Q: What is the target?

A: It is a pathogenicity island protein from Staphylococcus aureus, or possibly one domain of it. The site combines helix, strand and loop, with hydrophobic side chains among charged ones.

Q: Here is the target sequence: MQNLLRTSVQENKIFQSLSSQTKSILLKKIMRYKKNDYLQFSTFEDTHISKQEFYILMSDLEDKKLVSKVLEVYSPYTKNSTGLILDEIIHFNDTLICDETDEDFEITPDNVKVKYKVII

And here is the starting binder, a nanobody, numbered sequentially rather than by an antibody scheme: QVQLQESGGGLVQPGGSLRLSCAASGSISDLNYIGWYRQPPGKQREWVATIFEGGSIYYADSVKGRFAISRDNAKNTVYLQMNDLKPEDTAVYYCNAREDDATSWGQGTQVTVSS

Folding the sequences together gives this model.
């Protein structure tokens, strides 16, 4: 599975246009990801990949069924992840309780982050 | 902090269409999200549709299939195409965006759906 993820990244035209240093660092980081791990742009900023380039790469991986786009819910009080993913059971405007503060909050676009779940 | 200005609101009959625009003062590709809320008369503001960074689009259940959100990064503008409008769509529509820790709201544009 890691070989397929690496191979798919290496075949991507945006990846191929990156500097040799950015390619090396990016591949090294990508190879550390396993099934059920989450990719996000903030983790890759130190590779010097742009936000646009990162999302084009993620779209290619999603088209190949290697990752899936998800929304992770964060507490508006602590700014920490709740560990919850929006799905059929949890929706926007649902109310959750922040475990750290025992205060409730409504799920809105302001308290979720886009991530890409590795599915293989 | 990005500045947002809505336009395109108005009076329309049920079943009609309107397209709202939201012009941003800066690059919308750098935003965490940009989208639309609305405030019906006498009610709390409610979420309508959002484009997240990375291009993911989400809609409130009440507007799915009738509304379409889109963006033009070159013009730094987000659109809300509203079709098959109903009286319950009457509201002030607000453009909303977030850049890092700063949330921005436009001043709103009135949409009235009346027979």
């Amino acid at each position: 599975m890691q070989n397929l993820l690496r191979t798919s990244v290496q075949e991507n035209k945006i990846f191929q246009s990156l500097s040799s240093q950015t390619k090396s660092i990016l591949l090294k980081k990508i190879m550390r990801y396993k099934k059920n791990d989450y990719l996000q742009f903030s983790t890759f900023e130190d590779t010097h990949i742009s936000k646009q380039e990162f999302y084009i790469l993620m779209s290619d991986l999603e088209d190949k069924k290697l990752v899936s786009k998800v929304l992770e819910v964060y507490s508006p009080y602590t700014k920490n992840s709740t560990g919850l993913i929006l799905d059929e059971i949890i929706h926007f405007n649902d109310t959750l309780i922040c475990d750290e503060t025992d205060e409730d909050f409504e799920i809105t676009p302001d308290n979720v982050k886009v991530k890409y779940k590795v599915i293989i | 902090q990005v500045q947002l200005q809505e336009s395109g609101g108005g009076l329309v009959q049920p079943g009609g269409s309107l397209r709202l625009s939201c012009a941003a003062s800066g690059s919308i590709s750098d935003l965490n999200y940009i989208g639309w809320y609305r405030q019906p008369p006498g009610k709390q503001r409610e979420w309508v549709a959002t484009i997240f960074e990375g291009g993911s689009i989400y809609y409130a259940d009440s507007v799915k299939g009738r509304f379409a959100i889109s963006r033009d990064n070159a013009k730094n503008t987000v659109y809300l195409q509203m079709n098959d409008l109903k009286p319950e769509d009457t509201a002030v529509y607000y453009c909303n965006a977030r850049e890092d820790d700063a949330t921005s709201w436009g001043q709103g544009t009135q949409v009235t759906v009346s027979s």

How is an edit judged?

A: Each variant is compared with the parent sequence, the best design up to that round. All structures, and all gains or losses in binding, are computed rather than measured.

Q: Round 1 makes F52H and E53F in the binder's CDR2. Phe52 rests against target Leu71, Phe92, Pro109, Val112 and Val114, while Glu53 pairs with Lys51 and touches Tyr55. What happens?

A: Predicted binding is sharply reduced, and no reliable pose emerges. Putting a polar ring in a hydrophobic patch and removing a salt bridge could both contribute.

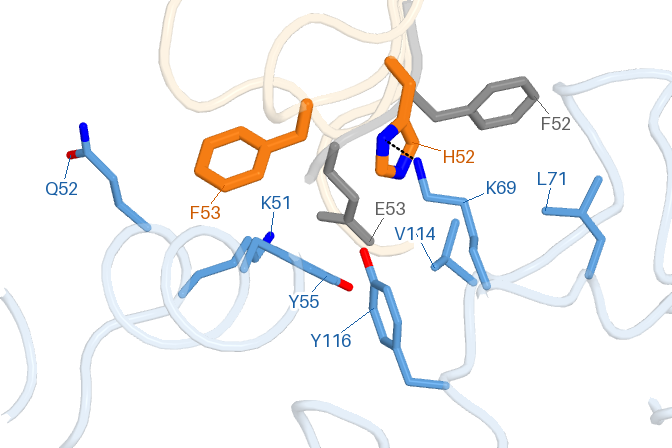
F52H and E53F near target Lys51, Tyr55, Leu71 and Val114, with old side chains gray, new ones orange and target residues blue. Throughout, dashed lines are the polar contacts of just the one model drawn; a bond that most other predictions lack is treated as absent in the text.

Q: Round 2 tries E53D with R98G in CDR3. Arg98 forms a salt bridge and a backbone hydrogen bond with target Asp110, but lies near the like-charged Lys79.

A: Predicted binding is essentially unchanged, so the parent sequence stays. Asp53 keeps both of Glu53's contacts, while Gly98 only grazes Asp110. Relief from repulsion may offset the lost salt bridge.

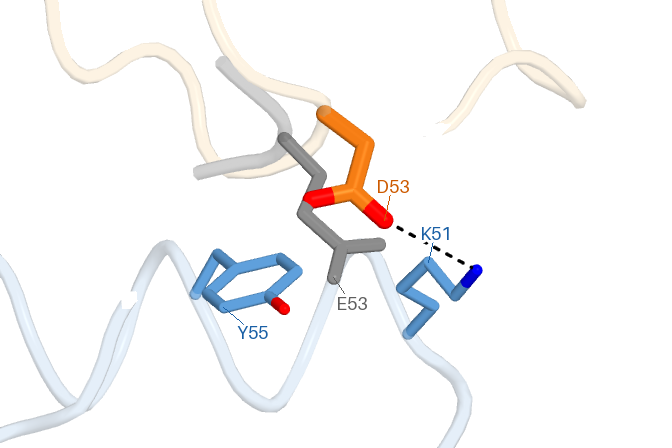
E53D with target Lys51 and Tyr55.

Q: Round 3 is Y33F in CDR1, where the tyrosine contacts target Pro109 and hydrogen-bonds to Asp110.

A: This is predicted to impair binding. The pose shifts, and Phe33 leaves Asp110 to lie against target Phe92, Pro109, Val112 and Val114. The missing hydroxyl probably helped hold the binder in place.

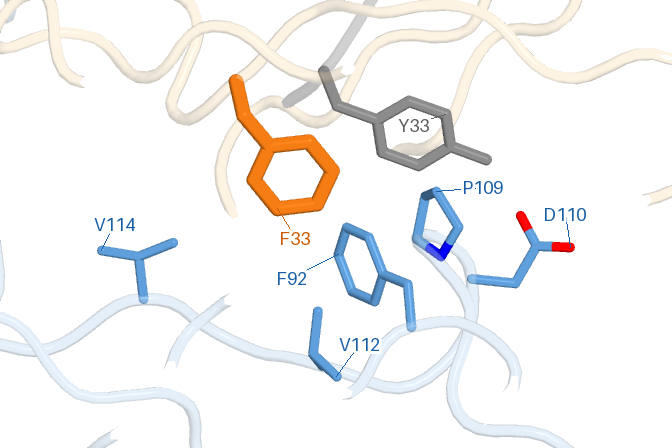
Y33F with target Phe92, Pro109, Asp110, Val112 and Val114.

Q: What about round 4, F52W and R98V, replacing the ring in the target's hydrophobic patch and the arginine at its Asp110?

A: The variant is expected to be a much weaker binder and has no dependable pose. Tryptophan may be too bulky for the patch, though valine's share is unknown.

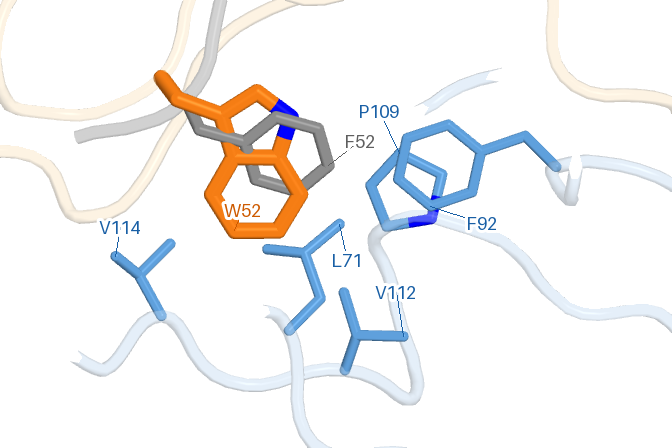
F52W with target Leu71, Phe92, Pro109, Val112 and Val114.

Q: Round 5 is Y58F in CDR2. Tyr58 leans on target Leu71 and Phe92.

A: It outperforms in silico and becomes the parent sequence. Phe58 leaves Phe92 and settles against target Lys69, Val70, Leu71 and Ile90. Binder Trp47 also reaches Ile90, while binder Ser56 and Lys64 gain hydrogen bonds to target Tyr116 and the Glu88 backbone, respectively. Without its hydroxyl, the ring likely fits this largely nonpolar surface better.

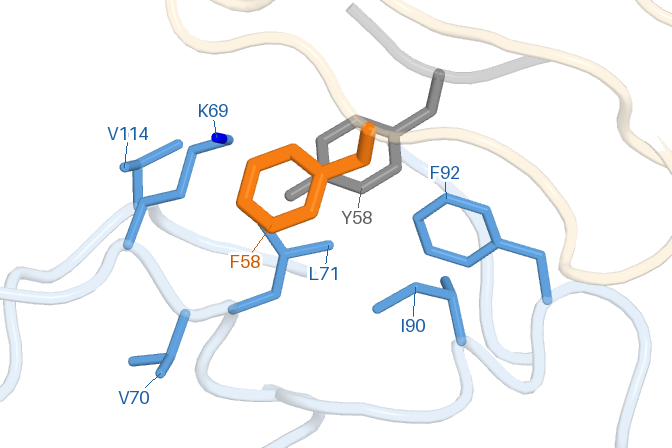
Y58F with target Lys69, Val70, Leu71, Ile90 and Phe92.

Q: Round 6 combines G55F and I57S, also in CDR2. Gly55 has no lasting contact, and Ile57 just brushes target Lys69.

A: The pair is predicted to boost binding, and both edits carry forward. Phe55 covers the target's helical Gln52, Tyr55 and Ile56, and the Ser57 backbone hydrogen-bonds to Lys69. Burying more surface plausibly helps, but this round cannot divide the credit.

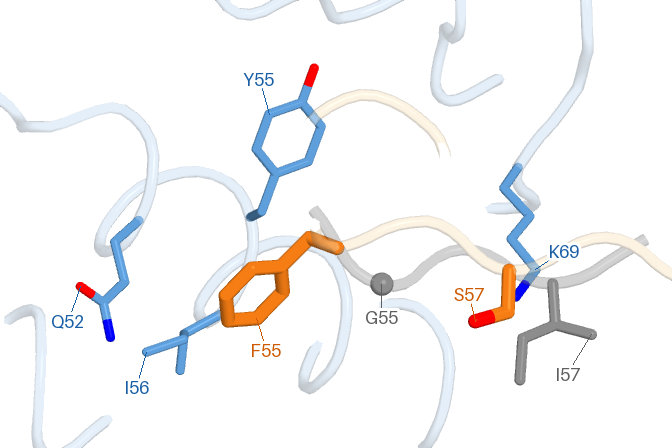
G55F and I57S with target Gln52, Tyr55, Ile56 and Lys69.

Q: Round 7 makes R98G and T103Q in CDR3. Arg98 has its salt bridge to target Asp110, which Thr103 now hardly reaches.

A: Predicted binding is reduced. Gln103 hydrogen-bonds to Asp110, but Gly98 makes little contact, and binder Phe55 loses target Gln52 and Tyr55. That looser CDR2 packing may be the cost, although neither edit can be singled out.

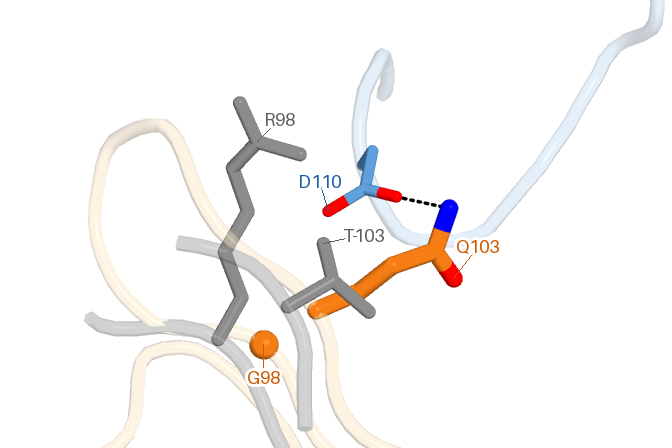
R98G and T103Q with target Asp110.

Q: Round 8 is A102D, at a CDR3 alanine with no regular target contact.

A: Predicted binding stays about level, and the edit is not kept. Asp102 finds no steady partner either, so its charge probably matters little.

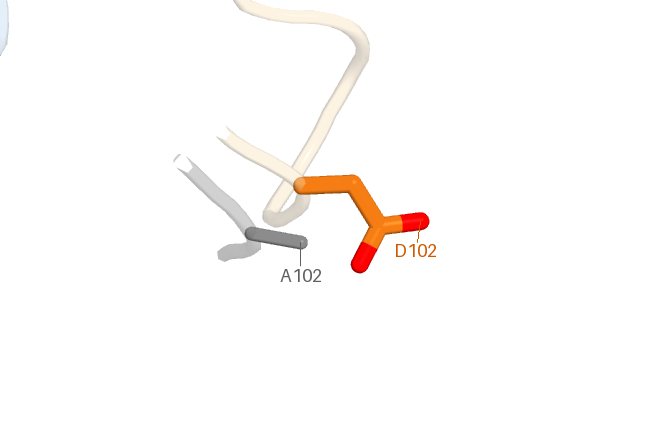
A102D, with no target residue near enough to draw.

Q: Round 9 is F58R. The phenylalanine sits against target Lys69, Val70, Leu71 and Ile90.

A: It is predicted to diminish binding greatly, and the binder's placement becomes uncertain. A positive charge likely suits neither the nonpolar surface nor the neighboring Lys69.

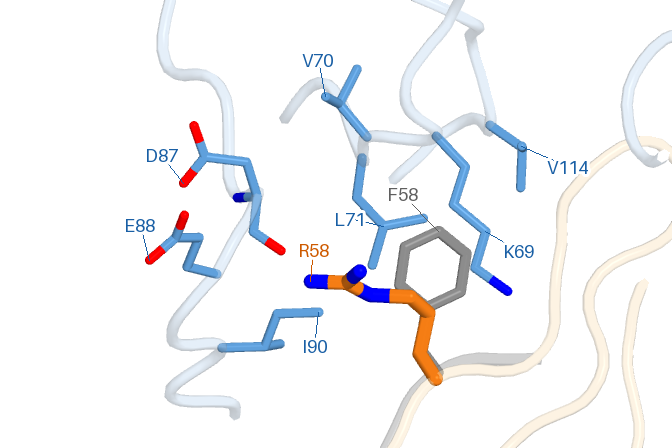
F58R laid onto the parent sequence's pose, with target Lys69, Val70, Leu71 and Ile90.

Q: Round 10 pairs S57I with R98G. Ser57 has the backbone hydrogen bond to target Lys69, and Arg98 the salt bridge to Asp110.

A: This variant is expected to be a stronger binder and becomes the parent sequence. Ile57 and Gly98 make only faint contacts, but binder Thr103 now packs against Asp110 and hydrogen-bonds to it. Removing arginine may give threonine room, yet R98G brought no predicted gain with other partners, so the combination may matter.

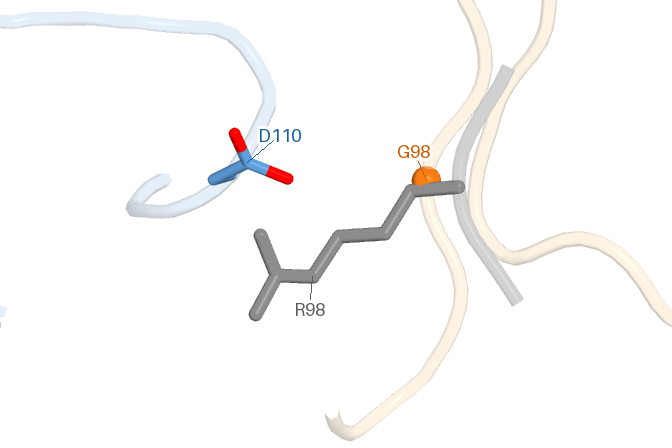
R98G with target Asp110.

Q: Round 11 tries T50I and S56M in CDR2. Thr50 skims target Pro109, while Ser56 touches Val114 and hydrogen-bonds to Tyr116.

A: It underperforms in silico by a wide margin. Ile50 reaches target Phe92 and Pro109, and Met56 meets Tyr55, Val114 and Tyr116 without the hydrogen bond. Binder Trp47 and Phe58 both lose target Ile90, suggesting that the added bulk disturbs the existing fit.

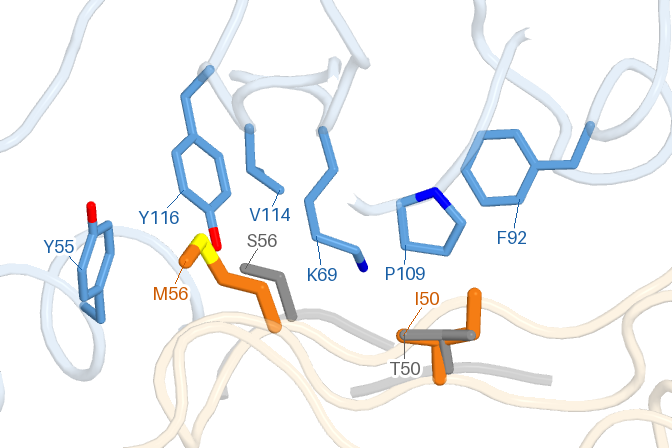
T50I and S56M with target Tyr55, Phe92, Pro109, Val114 and Tyr116.

Q: Round 12 makes S29T and Y33V in CDR1. Ser29 has no stable contact, whereas Tyr33 lies against target Pro109 and hydrogen-bonds to Asp110.

A: Predicted binding is greatly reduced. Thr29 remains unengaged and Val33 keeps only Pro109, although binder Asp101 gains a salt bridge to target Lys79. As in round 3, losing the tyrosine's link to Asp110 is the likely cause.

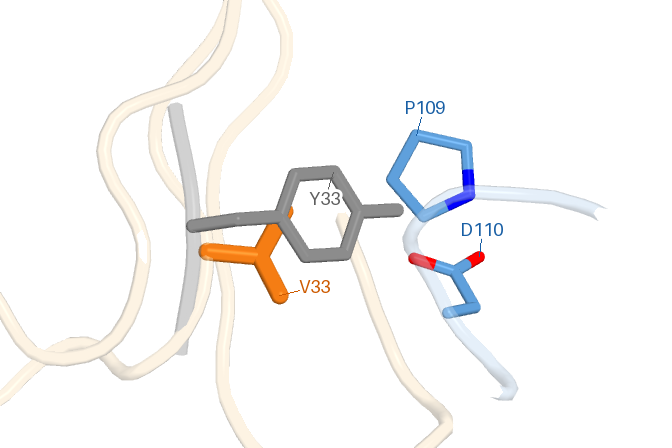
Y33V with target Pro109 and Asp110.

Q: Round 13 is F52L with F55Y. Phe52 occupies the target's hydrophobic patch, and Phe55 touches its Gln52 and Tyr55.

A: Together they are predicted to impair binding severely. Leu52 keeps most of the patch but misses target Phe92, and the binder's new tyrosine loses Gln52. Either an underfilled patch or the added hydroxyl could be responsible.

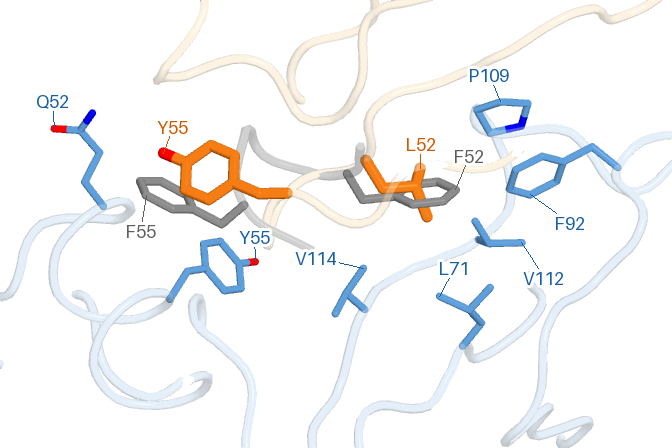
F52L and F55Y with target Gln52, Tyr55, Leu71, Phe92 and Pro109.

Q: Round 14 is F55G alone, removing the ring that meets target Gln52 and Tyr55.

A: The variant is expected to be a weaker binder. Gly55 holds no persistent contact, and binder Glu53 also loses target Tyr55. This isolates a contribution from Phe55, probably through covering the helix.

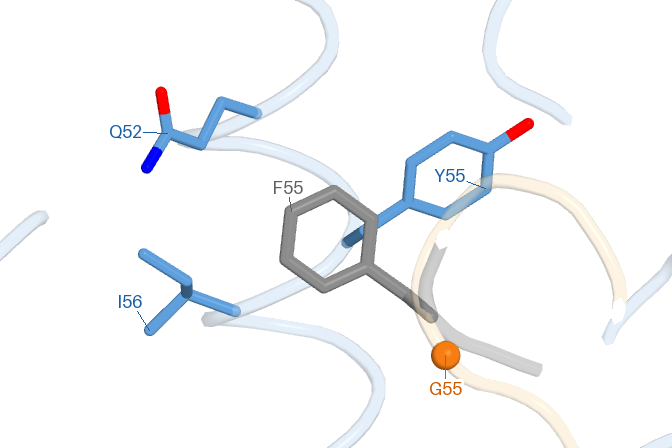
F55G with target Gln52, Tyr55 and Ile56.

Q: Round 15 is F58E, again replacing the ring on target Lys69, Val70, Leu71 and Ile90.

A: It underperforms heavily in silico. The pose moves, leaving Glu58 against target Leu71 and Phe92, with no salt bridge to Lys69. Taken with round 9, this suggests the surface disfavors either charge.

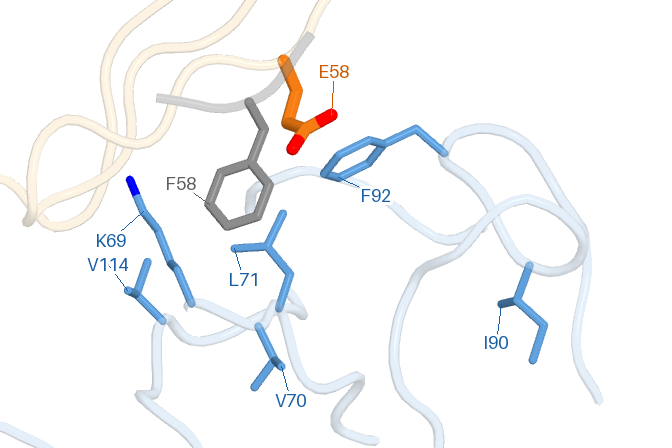
F58E with target Lys69, Val70, Leu71, Ile90 and Phe92.

Q: Round 16 combines E53V and S56T. Glu53 touches target Tyr55 and pairs with Lys51, while Ser56 contacts Val114 and Tyr116.

A: These edits are predicted to diminish binding substantially. Val53 still touches both partners but cannot form the salt bridge. Thr56 keeps the Tyr116 hydrogen bond and adds target Lys69, while binder Phe55 comes off the helix. The lost charge or crowding from the branched side chains may explain it.

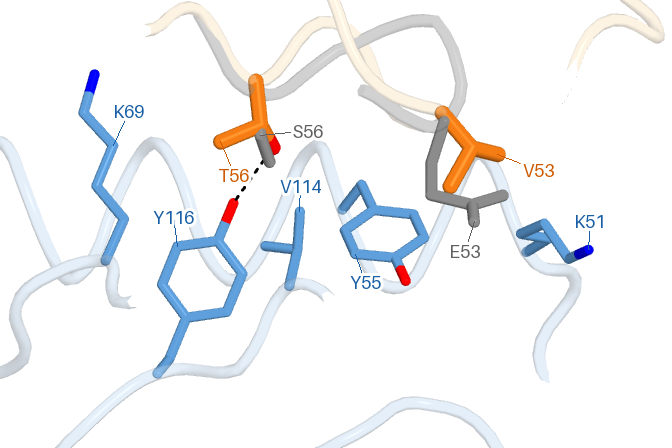
E53V and S56T with target Lys51, Tyr55, Lys69, Val114 and Tyr116.

Q: Round 17 makes F52L and E53D, changing the ring in the target's hydrophobic patch and the acid paired with its Lys51.

A: Predicted binding is strongly reduced. Leu52 misses target Leu71 and Phe92, Asp53 loses Lys51, and binder Ser56 loses its hydrogen bond to Tyr116. E53D seemed tolerated in round 2, which points toward leucine, although the parent sequence was different then.

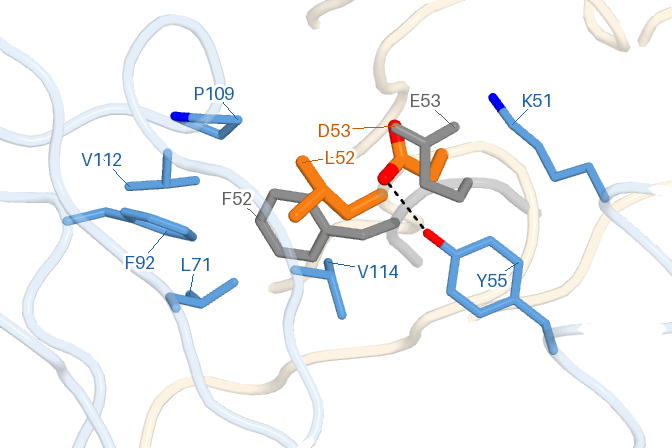
F52L and E53D with target Lys51, Tyr55, Leu71 and Phe92.

Q: Round 18 tries F52T and I57Q. Phe52 spans that same patch, and Ile57 scarcely meets target Lys69.

A: This is expected to be a far weaker binder, with no trustworthy pose. Small, polar threonine probably cannot fill the patch, though glutamine's effect is not separated.

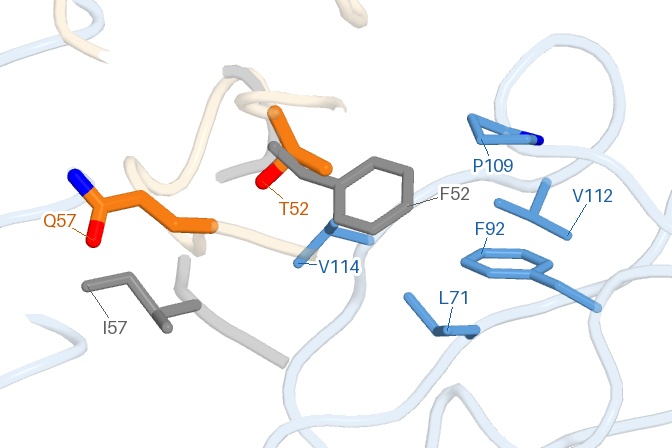
F52T and I57Q with target Leu71, Phe92, Pro109, Val112 and Val114.

Q: Which design comes out best overall?

A: The one from round 10, carrying G55F, Y58F and R98G, with Ile57 restored. Its interface is confidently modelled, and predicted binding is greatly improved over the start.

Its sequence is: QVQLQESGGGLVQPGGSLRLSCAASGSISDLNYIGWYRQPPGKQREWVATIFEGFSIFYADSVKGRFAISRDNAKNTVYLQMNDLKPEDTAVYYCNAGEDDATSWGQGTQVTVSS

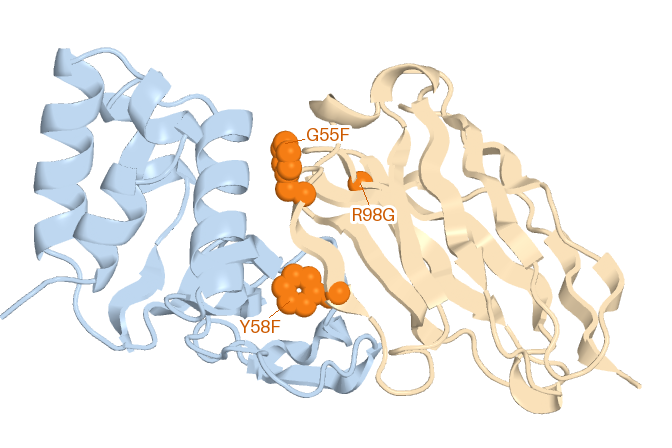
The final complex, with the target pale blue, the binder pale orange and side chains that differ from the start as orange spheres.

Q: What does this target want from a binder?

A: The predictions favor three phenylalanines in CDR2: Phe52 in the patch around target Leu71, Pro109 and Val112, Phe55 on the helix at Tyr55, and Phe58 against Val70 and Ile90. The case for Phe52 rests on paired edits, but every variant replacing it fares far worse in silico. Framework Trp47 extends the hydrophobic contact.

Around these, the predictions favor binder Tyr33 and Thr103 hydrogen-bonding to target Asp110, an acid at 53 for target Lys51, and a small serine at 56 for target Tyr116. Binder position 98 can do without arginine in a suitable combination. The changes to avoid are a charge at 58, loss of the hydroxyl at 33 or the ring at 55, and probably a different size at 52 or extra bulk at 50 and 56 together.